# Designing a minibinder for a DUF2190 family protein

The target is a DUF2190 family protein from Bacteria.

Target sequence: MTALTESRYTRHREGTVTAHKVKGSTQIFKGGIVCADSTGHAVPGSDTAGQTFIGVAIEDADNSSGSDGDVNVRVMARGVFSFAKGGSITQADLGQPLYIVDDQTVAVVSTVTNDIQAGRLEGFDGTDVWLRIDLH

Starting binder sequence: SEEERMERLFEIFLELLGKSEEDHKQAVIEFFGLEELDEELEIAFEMQYDNFMKAASYGNREIMREIIEALFELAMEYIYN

In silico complex, binder last:
């Protein structure tokens, strides 16, 4: 282990927008929840074992005719976004984690199977909820 | 303070309600002393602007403020880091 002998300047730029290789035979739509599957390829989010939330798509990405990685999708990993409710979400859930049901639907933990968190509940409007996403 | 600056940005967005997306974009550019938004910051602006207008359509001032806070934090990190 070596102690520093001078100041160390380390700058990180954590990407607000990141690019990910899309799974073969897959289409992703702008505004949808995006996950990495168990092989590390971007897919539309769902309540599926092995998925990890990576952000919200900022663009359509159509790999429906391609192989793994033929197309990229860019995602935002931070922000406030609205999604549909999966089952009951009430005022008592404010500030609680919300979990992925599908690429436009989130739910409280009791409604899902694989507990893939997308963010936390910030509020309600109409039939939707507001979700804060902050992966960094 | 940064909280005071964030609140000022929120006030500017409220003052510009009824104006175009481009007017809000120019206000962000001017607020941060930029020449233009680069691609990453422009994308962040566009996504959060759309969300801000959706919250505004419901009259949800609290969520409107949270959206501006998120945009402010994104911009500050991008510009100064």
């Amino acid at each position: 282990m070596t102690a520093l002998t001078e100041s160390r300047y380390t700058r990180h730029r954590e990407g607000t927008v990141t690019a990910h290789k899309v799974k073969g035979s897959t289409q992703i739509f702008k505004g949808g929840i995006v996950c990495a599957d168990s092989t590390g390829h971007a897919v539309p989010g769902s309540d599926t074992a092995g998925q990890t939330f990576i952000g919200v798509a900022i663009e359509d990405a159509d790999n429906s005719s391609g192989s793994d990685g033929d197309v990229n999708v860019r995602v935002m990993a931070r922000g406030v976004f609205s999604f549909a409710k999966g089952g009951s979400i009430t005022q008592a859930d404010l500030g609680q984690p919300l979990y992925i049901v599908d690429d436009q639907t989130v739910a409280v933990v009791s409604t899902v199977t694989n507990d893939i968190q997308a963010g936390r509940l910030e509020g309600f409007d109409g039939t939707d909820v507001w979700l804060r996403i902050d992966l960094h | 303070s940064e909280e005071e600056r964030m609140e000022r940005l929120f006030e500017i967005f409220l003052e510009l309600l009824g104006k175009s997306e481009e007017d809000h974009k120019q206000a962000v550019i001017e607020f941060f002393g930029l020449e233009e938004l680069d691609e990453e910051l422009e994308i962040a602006f566009e996504m959060q602007y759309d969300n801000f207008m959706k919250a505004a359509s419901y009259g949800n001032r609290e969520i409107m403020r949270e959206i501006i806070e998120a945009l402010f934090e994104l911009a500050m990190e991008y510009i100064y880091n």

Every structure and every binding outcome described here is computed; none has been measured in a laboratory.

## Around the turn from helix 3 to helix 4

Problem: I63 sits near the start of the binder's helix 4. The first mutant carries one substitution, I63→M, which exchanges a branched hydrophobic side chain for a longer, more flexible one. How does it compare with the starting design?

Solution: I63→M is a much poorer predicted binder, so I63 stays. Both side chains pack against the target's E122 and W130, but the binder's Q48 and A70 lose their packing on target G79. M63 may fit less neatly and disturb its surroundings, though the contacts only partly explain so large a drop.

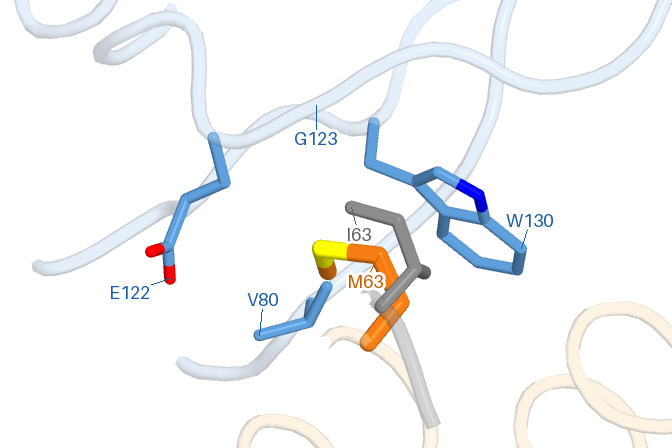
Close-up of I63→M, with the old side chain in gray, the new one in orange and target residues V80, E122, G123 and W130 in blue. Here and below, any dashes link polar atoms that lie close in one sampled model; the text follows the consensus of the predictions, so the two can differ.

Problem: The next mutant pairs E66→R, a charge reversal on helix 4, with N81→Q at the binder's C-terminal end. What happens to predicted binding?

Solution: Predicted binding is stronger, and both substitutions enter the working design. E66 forms a salt bridge with target R132 but lies close to E122, which is also negative. R66 gives up R132 and pairs with E122 instead. Replacing a repulsion with an attraction plausibly helps. Residue 81 has only marginal contact with the target before and after, but the substitutions were not separated, so the credit remains shared.

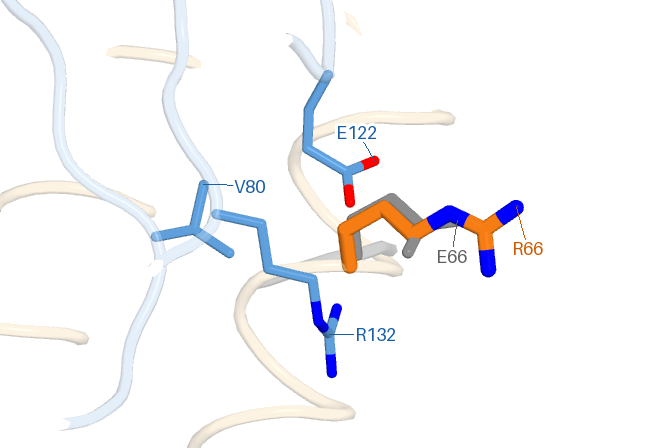
Close-up of E66→R, with target residues V80, E122 and R132.

Problem: Now A55→L enlarges a small side chain on helix 3, while N60→S shortens a polar one in the loop between helices 3 and 4. Is the pair an improvement on the working design?

Solution: No: this mutant is expected to be a far weaker binder, and neither substitution is kept. L55 still packs on target W130, as A55 does. S60, however, has no lasting contact with the target, whereas N60 hydrogen-bonds to D125 and packs against it. The shorter side chain probably cannot replace those contacts, but the share due to L55 is unknown.

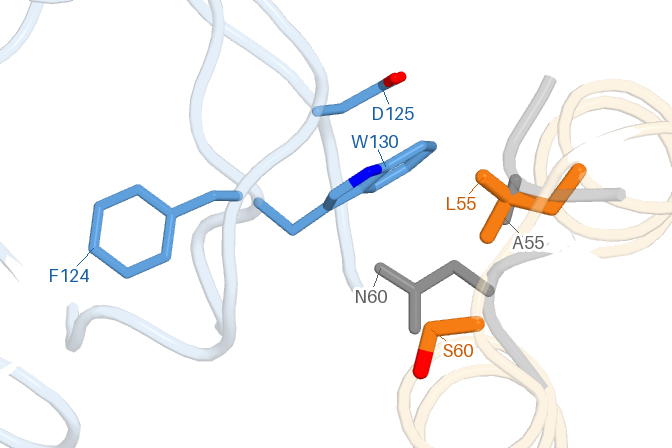
Close-up of A55→L and N60→S, with target residues F124, D125 and W130.

Problem: Y58→N replaces an aromatic ring near the end of helix 3 with a small polar group, and I63→V trims the helix 4 isoleucine. Does the modelled interface gain or lose?

Solution: The modelled interface deteriorates badly, and the working design stands. Y58 packs on the target's D125 and G126; N58 hydrogen-bonds to D125 instead, while neighbouring N60 loses its own contacts with that residue. V63 keeps W130 but not E122, and I67 no longer packs on W130. Less hydrophobic surface is a likely factor, though the two changes cannot be told apart.

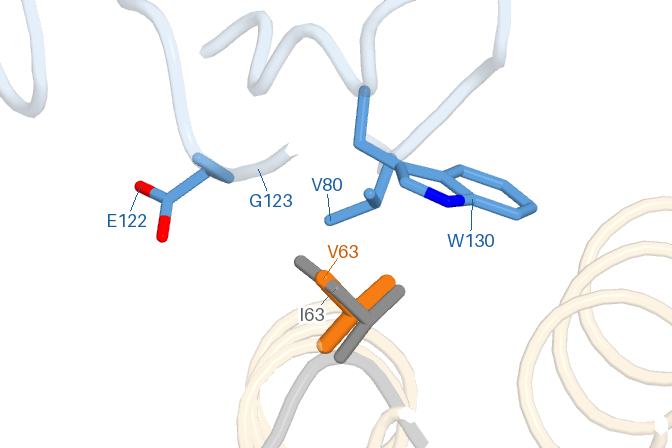
Close-up of I63→V, with target residues V80, E122, G123 and W130.

## The middle of helix 3

Problem: N51→Q lengthens a polar side chain, and A55→Y puts a large aromatic ring one helical turn further on. Can the interface take both?

Solution: Apparently not: the mutant is a much poorer predicted binder and is dropped. In the working design, N51 hydrogen-bonds to the backbone of target V80 and packs on W130, which A55 also touches. The model gives no trustworthy placement for the mutant, so its new contacts cannot be read. Added bulk in this stretch is a possible cause.

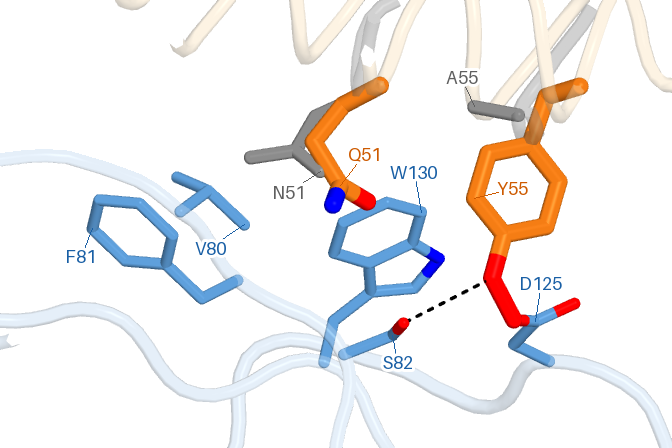
Close-up of A55→Y and N51→Q, with target residues V80, F81, S82, D125 and W130.

Problem: K54→L, tested alone, replaces a positively charged side chain with a hydrophobic one. What is the lysine's charge worth here?

Solution: Predicted binding is weaker with leucine, so K54 remains. K54 has a hydrogen bond to target S82, a salt bridge with D128 and packing on W130. L54 retains only the packing. Leucine has no charge or polar group with which to replace the rest, which fits the loss.

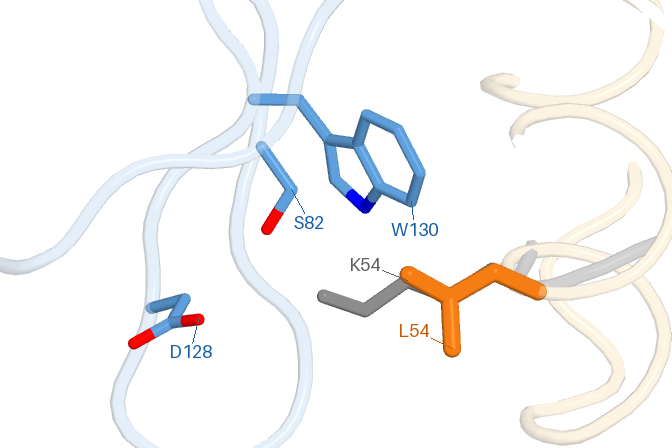
Close-up of K54→L, with target residues S82, D128 and W130.

Problem: N51→D swaps a neutral side chain for a negative one of similar size, while E77→A removes a negative charge near the end of helix 4. How does this pair fare?

Solution: It is expected to be a far weaker binder, and the working design is unchanged. At stake are N51's hydrogen bond to the V80 backbone, its packing on W130, and E77's salt bridge with target R78. No dependable bound arrangement is predicted. Alanine certainly cannot form a salt bridge, but which substitution does more harm is unresolved.

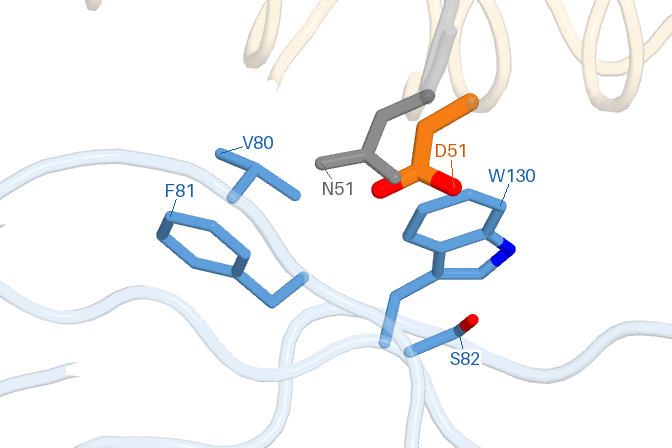
Close-up of N51→D laid onto the earlier design's pose, with target residues V80, F81, S82 and W130.

## Across helices 3 and 4

Problem: E40→D shortens an acidic side chain on helix 3, and R66→Y replaces the working design's arginine with an aromatic residue. Is this a better predicted binder?

Solution: It is a poorer one, so E40 and R66 stay. D40 still packs on target V17, as E40 does. Y66 packs on E122 but lacks R66's salt bridge with it. The lost charge pairing is a reasonable explanation, although D40 may contribute too.

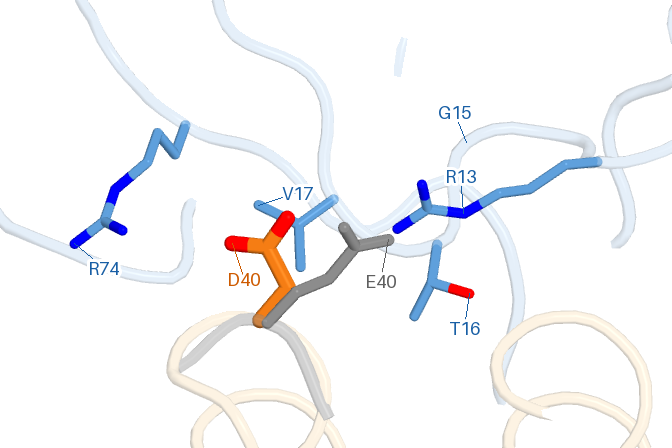
Close-up of E40→D, with target residues R13, G15, T16, V17 and R74.

Problem: Two tryptophans arrive together on helix 4: I67→W in place of a hydrophobic residue and E77→W in place of an acidic one. Does more aromatic surface pay?

Solution: Predicted binding is much weaker, and both are rejected. I67 packs on the target's V80 and W130, and E77 forms a salt bridge with R78. The mutant's pose is too uncertain to show what replaces these contacts. Tryptophan's size may be the difficulty, but this pair cannot say at which position.

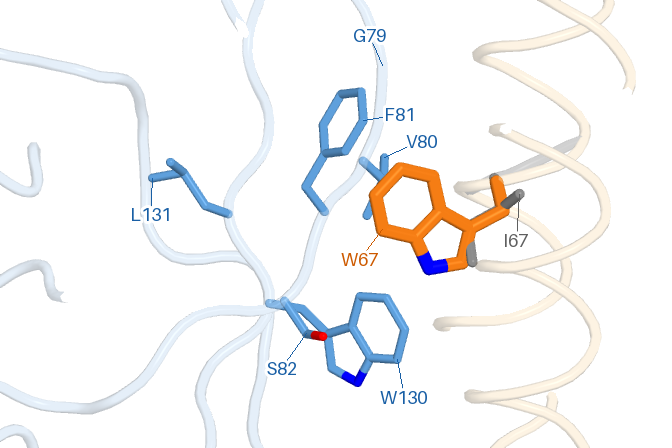
Close-up of I67→W laid onto the earlier design's pose, with target residues G79, V80, F81, S82, W130 and L131.

Problem: On helix 3, I43→V removes a little hydrophobic bulk and K54→N exchanges a long charged side chain for a short neutral one. Which way does predicted binding move?

Solution: It falls sharply, and I43 and K54 are retained. V43 still packs on target I58 and also reaches V17. N54 keeps W130 but loses the hydrogen bond to S82 and the salt bridge with D128. As with K54→L, a neutral side chain cannot pair with D128, though valine's part is not isolated.

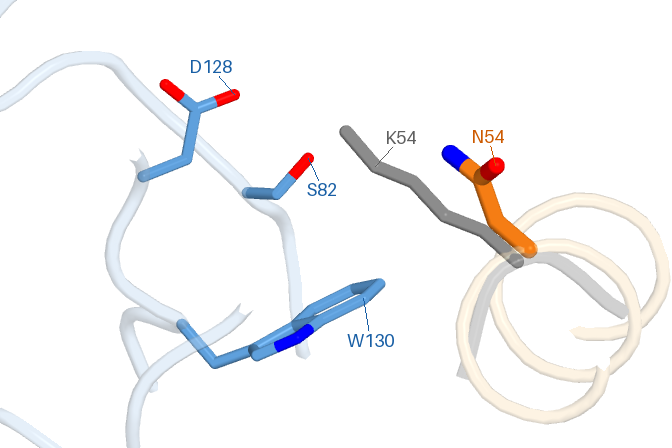
Close-up of K54→N, with target residues S82, D128 and W130.

Problem: Y58→E introduces a negative charge at the end of helix 3, while E77→F removes one from helix 4. Does the exchange suit the target?

Solution: This mutant is a much poorer predicted binder, and the working design holds. E58 lies near target D125, another negative residue, where Y58 had packed. K54 turns to D125 and gives up S82 and D128, and N60 loses its hydrogen bond to D125. F77 barely meets T16 and has no salt bridge with R78. Repulsion at D125 is a likely contributor, but not a proven sole cause.

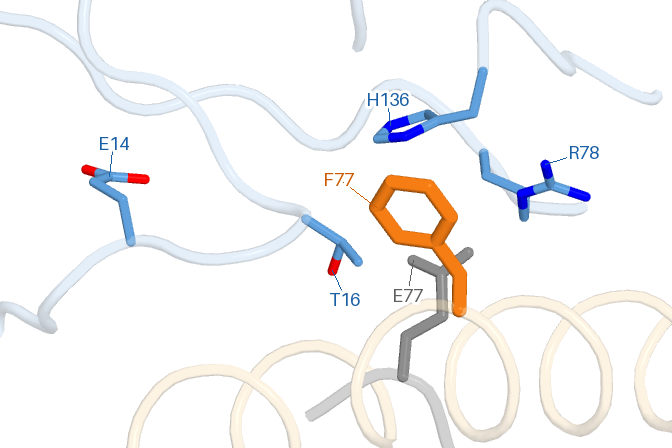
Close-up of E77→F, with target residues E14, T16, R78 and H136.

Problem: E40→A cuts back an acidic side chain, and I63→N turns a hydrophobic one polar. Can the interface do without the originals?

Solution: The modelled interface deteriorates greatly, so both originals stay. E40 packs on target V17, and I63 on E122 and W130. The mutant has no reliable predicted pose to compare. Polar asparagine is probably a poor match for W130, but the effect of A40 is not separated.

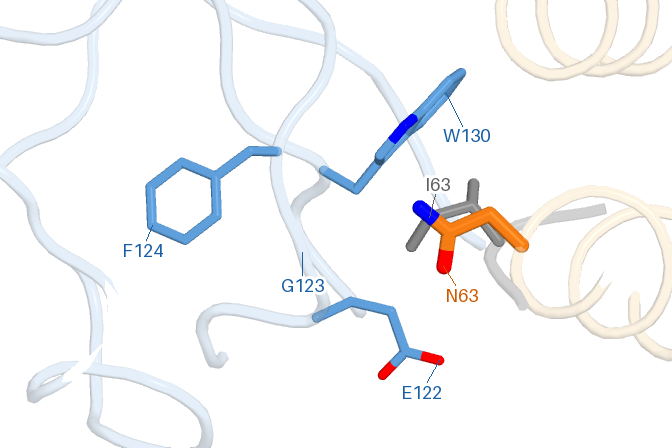
Close-up of I63→N, with target residues E122, G123, F124 and W130.

## From the start of helix 3 to the end of helix 4

Problem: E39→K reverses a charge early in helix 3, and A44→Y adds a large ring nearby. What does the combination do?

Solution: It is expected to be a weaker binder and is not adopted. E39 forms a salt bridge with target R74; K39 makes no stable contact, as expected when both residues are positive. Y44 keeps A44's packing on M76 and adds G79, yet the mutant as a whole still loses.

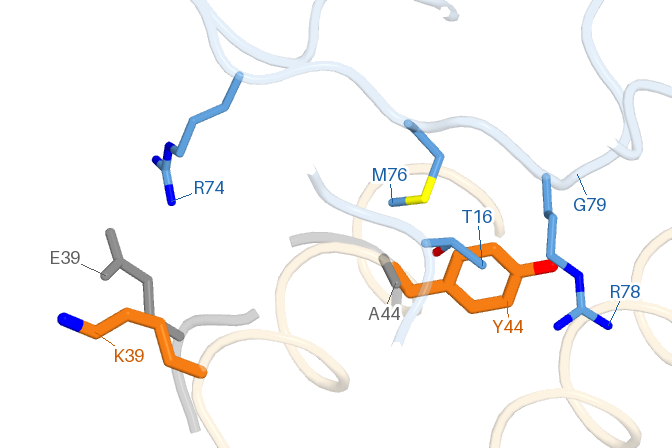
Close-up of A44→Y and E39→K, with target residues T16, R74, M76, R78 and G79.

Problem: Near the end of helix 4, E77→I trades an acid for a branched hydrophobic residue, and Y78→D trades an aromatic ring for an acid. Is the working design improved?

Solution: Yes, this mutant is a better predicted binder, and I77 and D78 are carried forward. E77's salt bridge with target R78 gives way to I77 packing on T16 and R78. Y78 has no lasting target contact beforehand, and D78 only grazes T16. The hydrophobic packing may outweigh the lost charge pair, but the two substitutions share the credit.

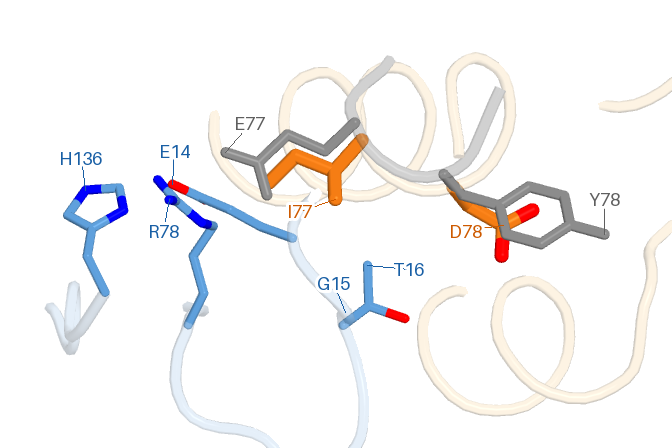
Close-up of E77→I and Y78→D, with target residues E14, G15, T16, R78 and H136.

Problem: N51→S returns to the middle of helix 3, alone this time, with a smaller polar side chain. Does it match asparagine?

Solution: It does more than match it: predicted binding is stronger, and S51 joins the working design. Serine keeps both the hydrogen bond to the V80 backbone and the packing on W130. Nearby, M47 now packs on target F81 and K54 on S82. A smaller side chain may let these neighbours settle closer.

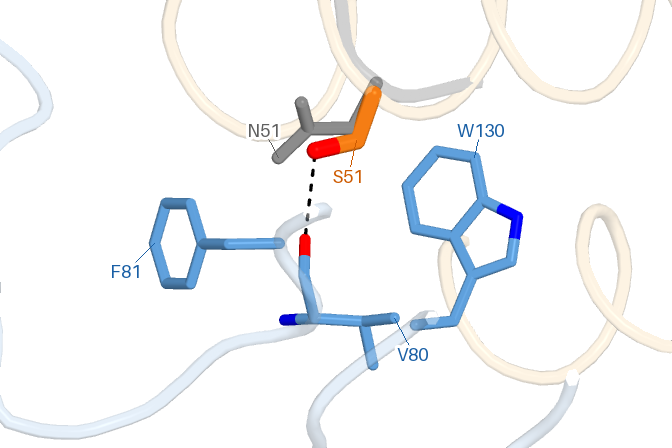
Close-up of N51→S, with target residues V80, F81 and W130.

Problem: N60→W, also alone, places a large aromatic side chain in the loop. Can it stand in for asparagine?

Solution: It is a far poorer predicted binder, so N60 stays. N60 hydrogen-bonds to the target's F124 backbone and to D125, and packs on D125. No credible pose emerges for W60. Its bulk, and its limited ability to hydrogen-bond, probably suit this spot badly.

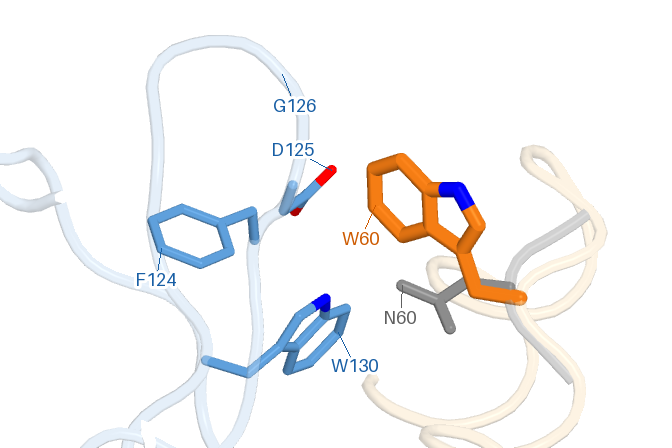
Close-up of N60→W, with target residues F124, D125, G126 and W130.

The best design therefore carries N51→S, E66→R, E77→I, Y78→D and N81→Q, and its predicted binding is far stronger than the starting design's.

Final binder sequence: SEEERMERLFEIFLELLGKSEEDHKQAVIEFFGLEELDEELEIAFEMQYDSFMKAASYGNREIMRRIIEALFELAMIDIYQ

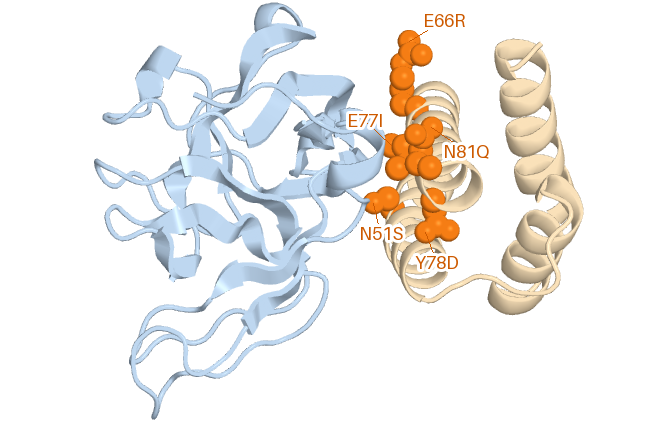
The whole final complex, with the target in pale blue, the binder in pale orange and the side chains that differ from the start as orange spheres.

## What this target wants from a binder

The predictions favor a hydrophobic centre around target W130, edged by matched charges and hydrogen bonds. At 63, isoleucine is preferred: methionine alone is much worse, and valine and asparagine both appear in losing pairs. I67 and A55 also pack on W130, and the larger residues tried there lost, though always with a partner.

Position 51 favors a small, neutral polar side chain that reaches the V80 backbone, with serine ahead of asparagine. Position 54 favors lysine, which answers D128 and S82; leucine alone is worse. N60 should stay, since tryptophan alone does great harm. Y58 also appears worth keeping, and a negative charge beside D125 looks unwise, though its substitutions were only tested in pairs.

Charges should oppose the target's: E39 faces R74, and R66 faces E122. At 77, isoleucine packing on T16 and R78 is favored, but only as tested with D78; alanine, tryptophan and phenylalanine all sat in losing pairs. Overall, the predictions advise against extra bulk in the middle of helix 3 or the loop, and against giving up a charge or hydrogen bond without a contact that makes up for it.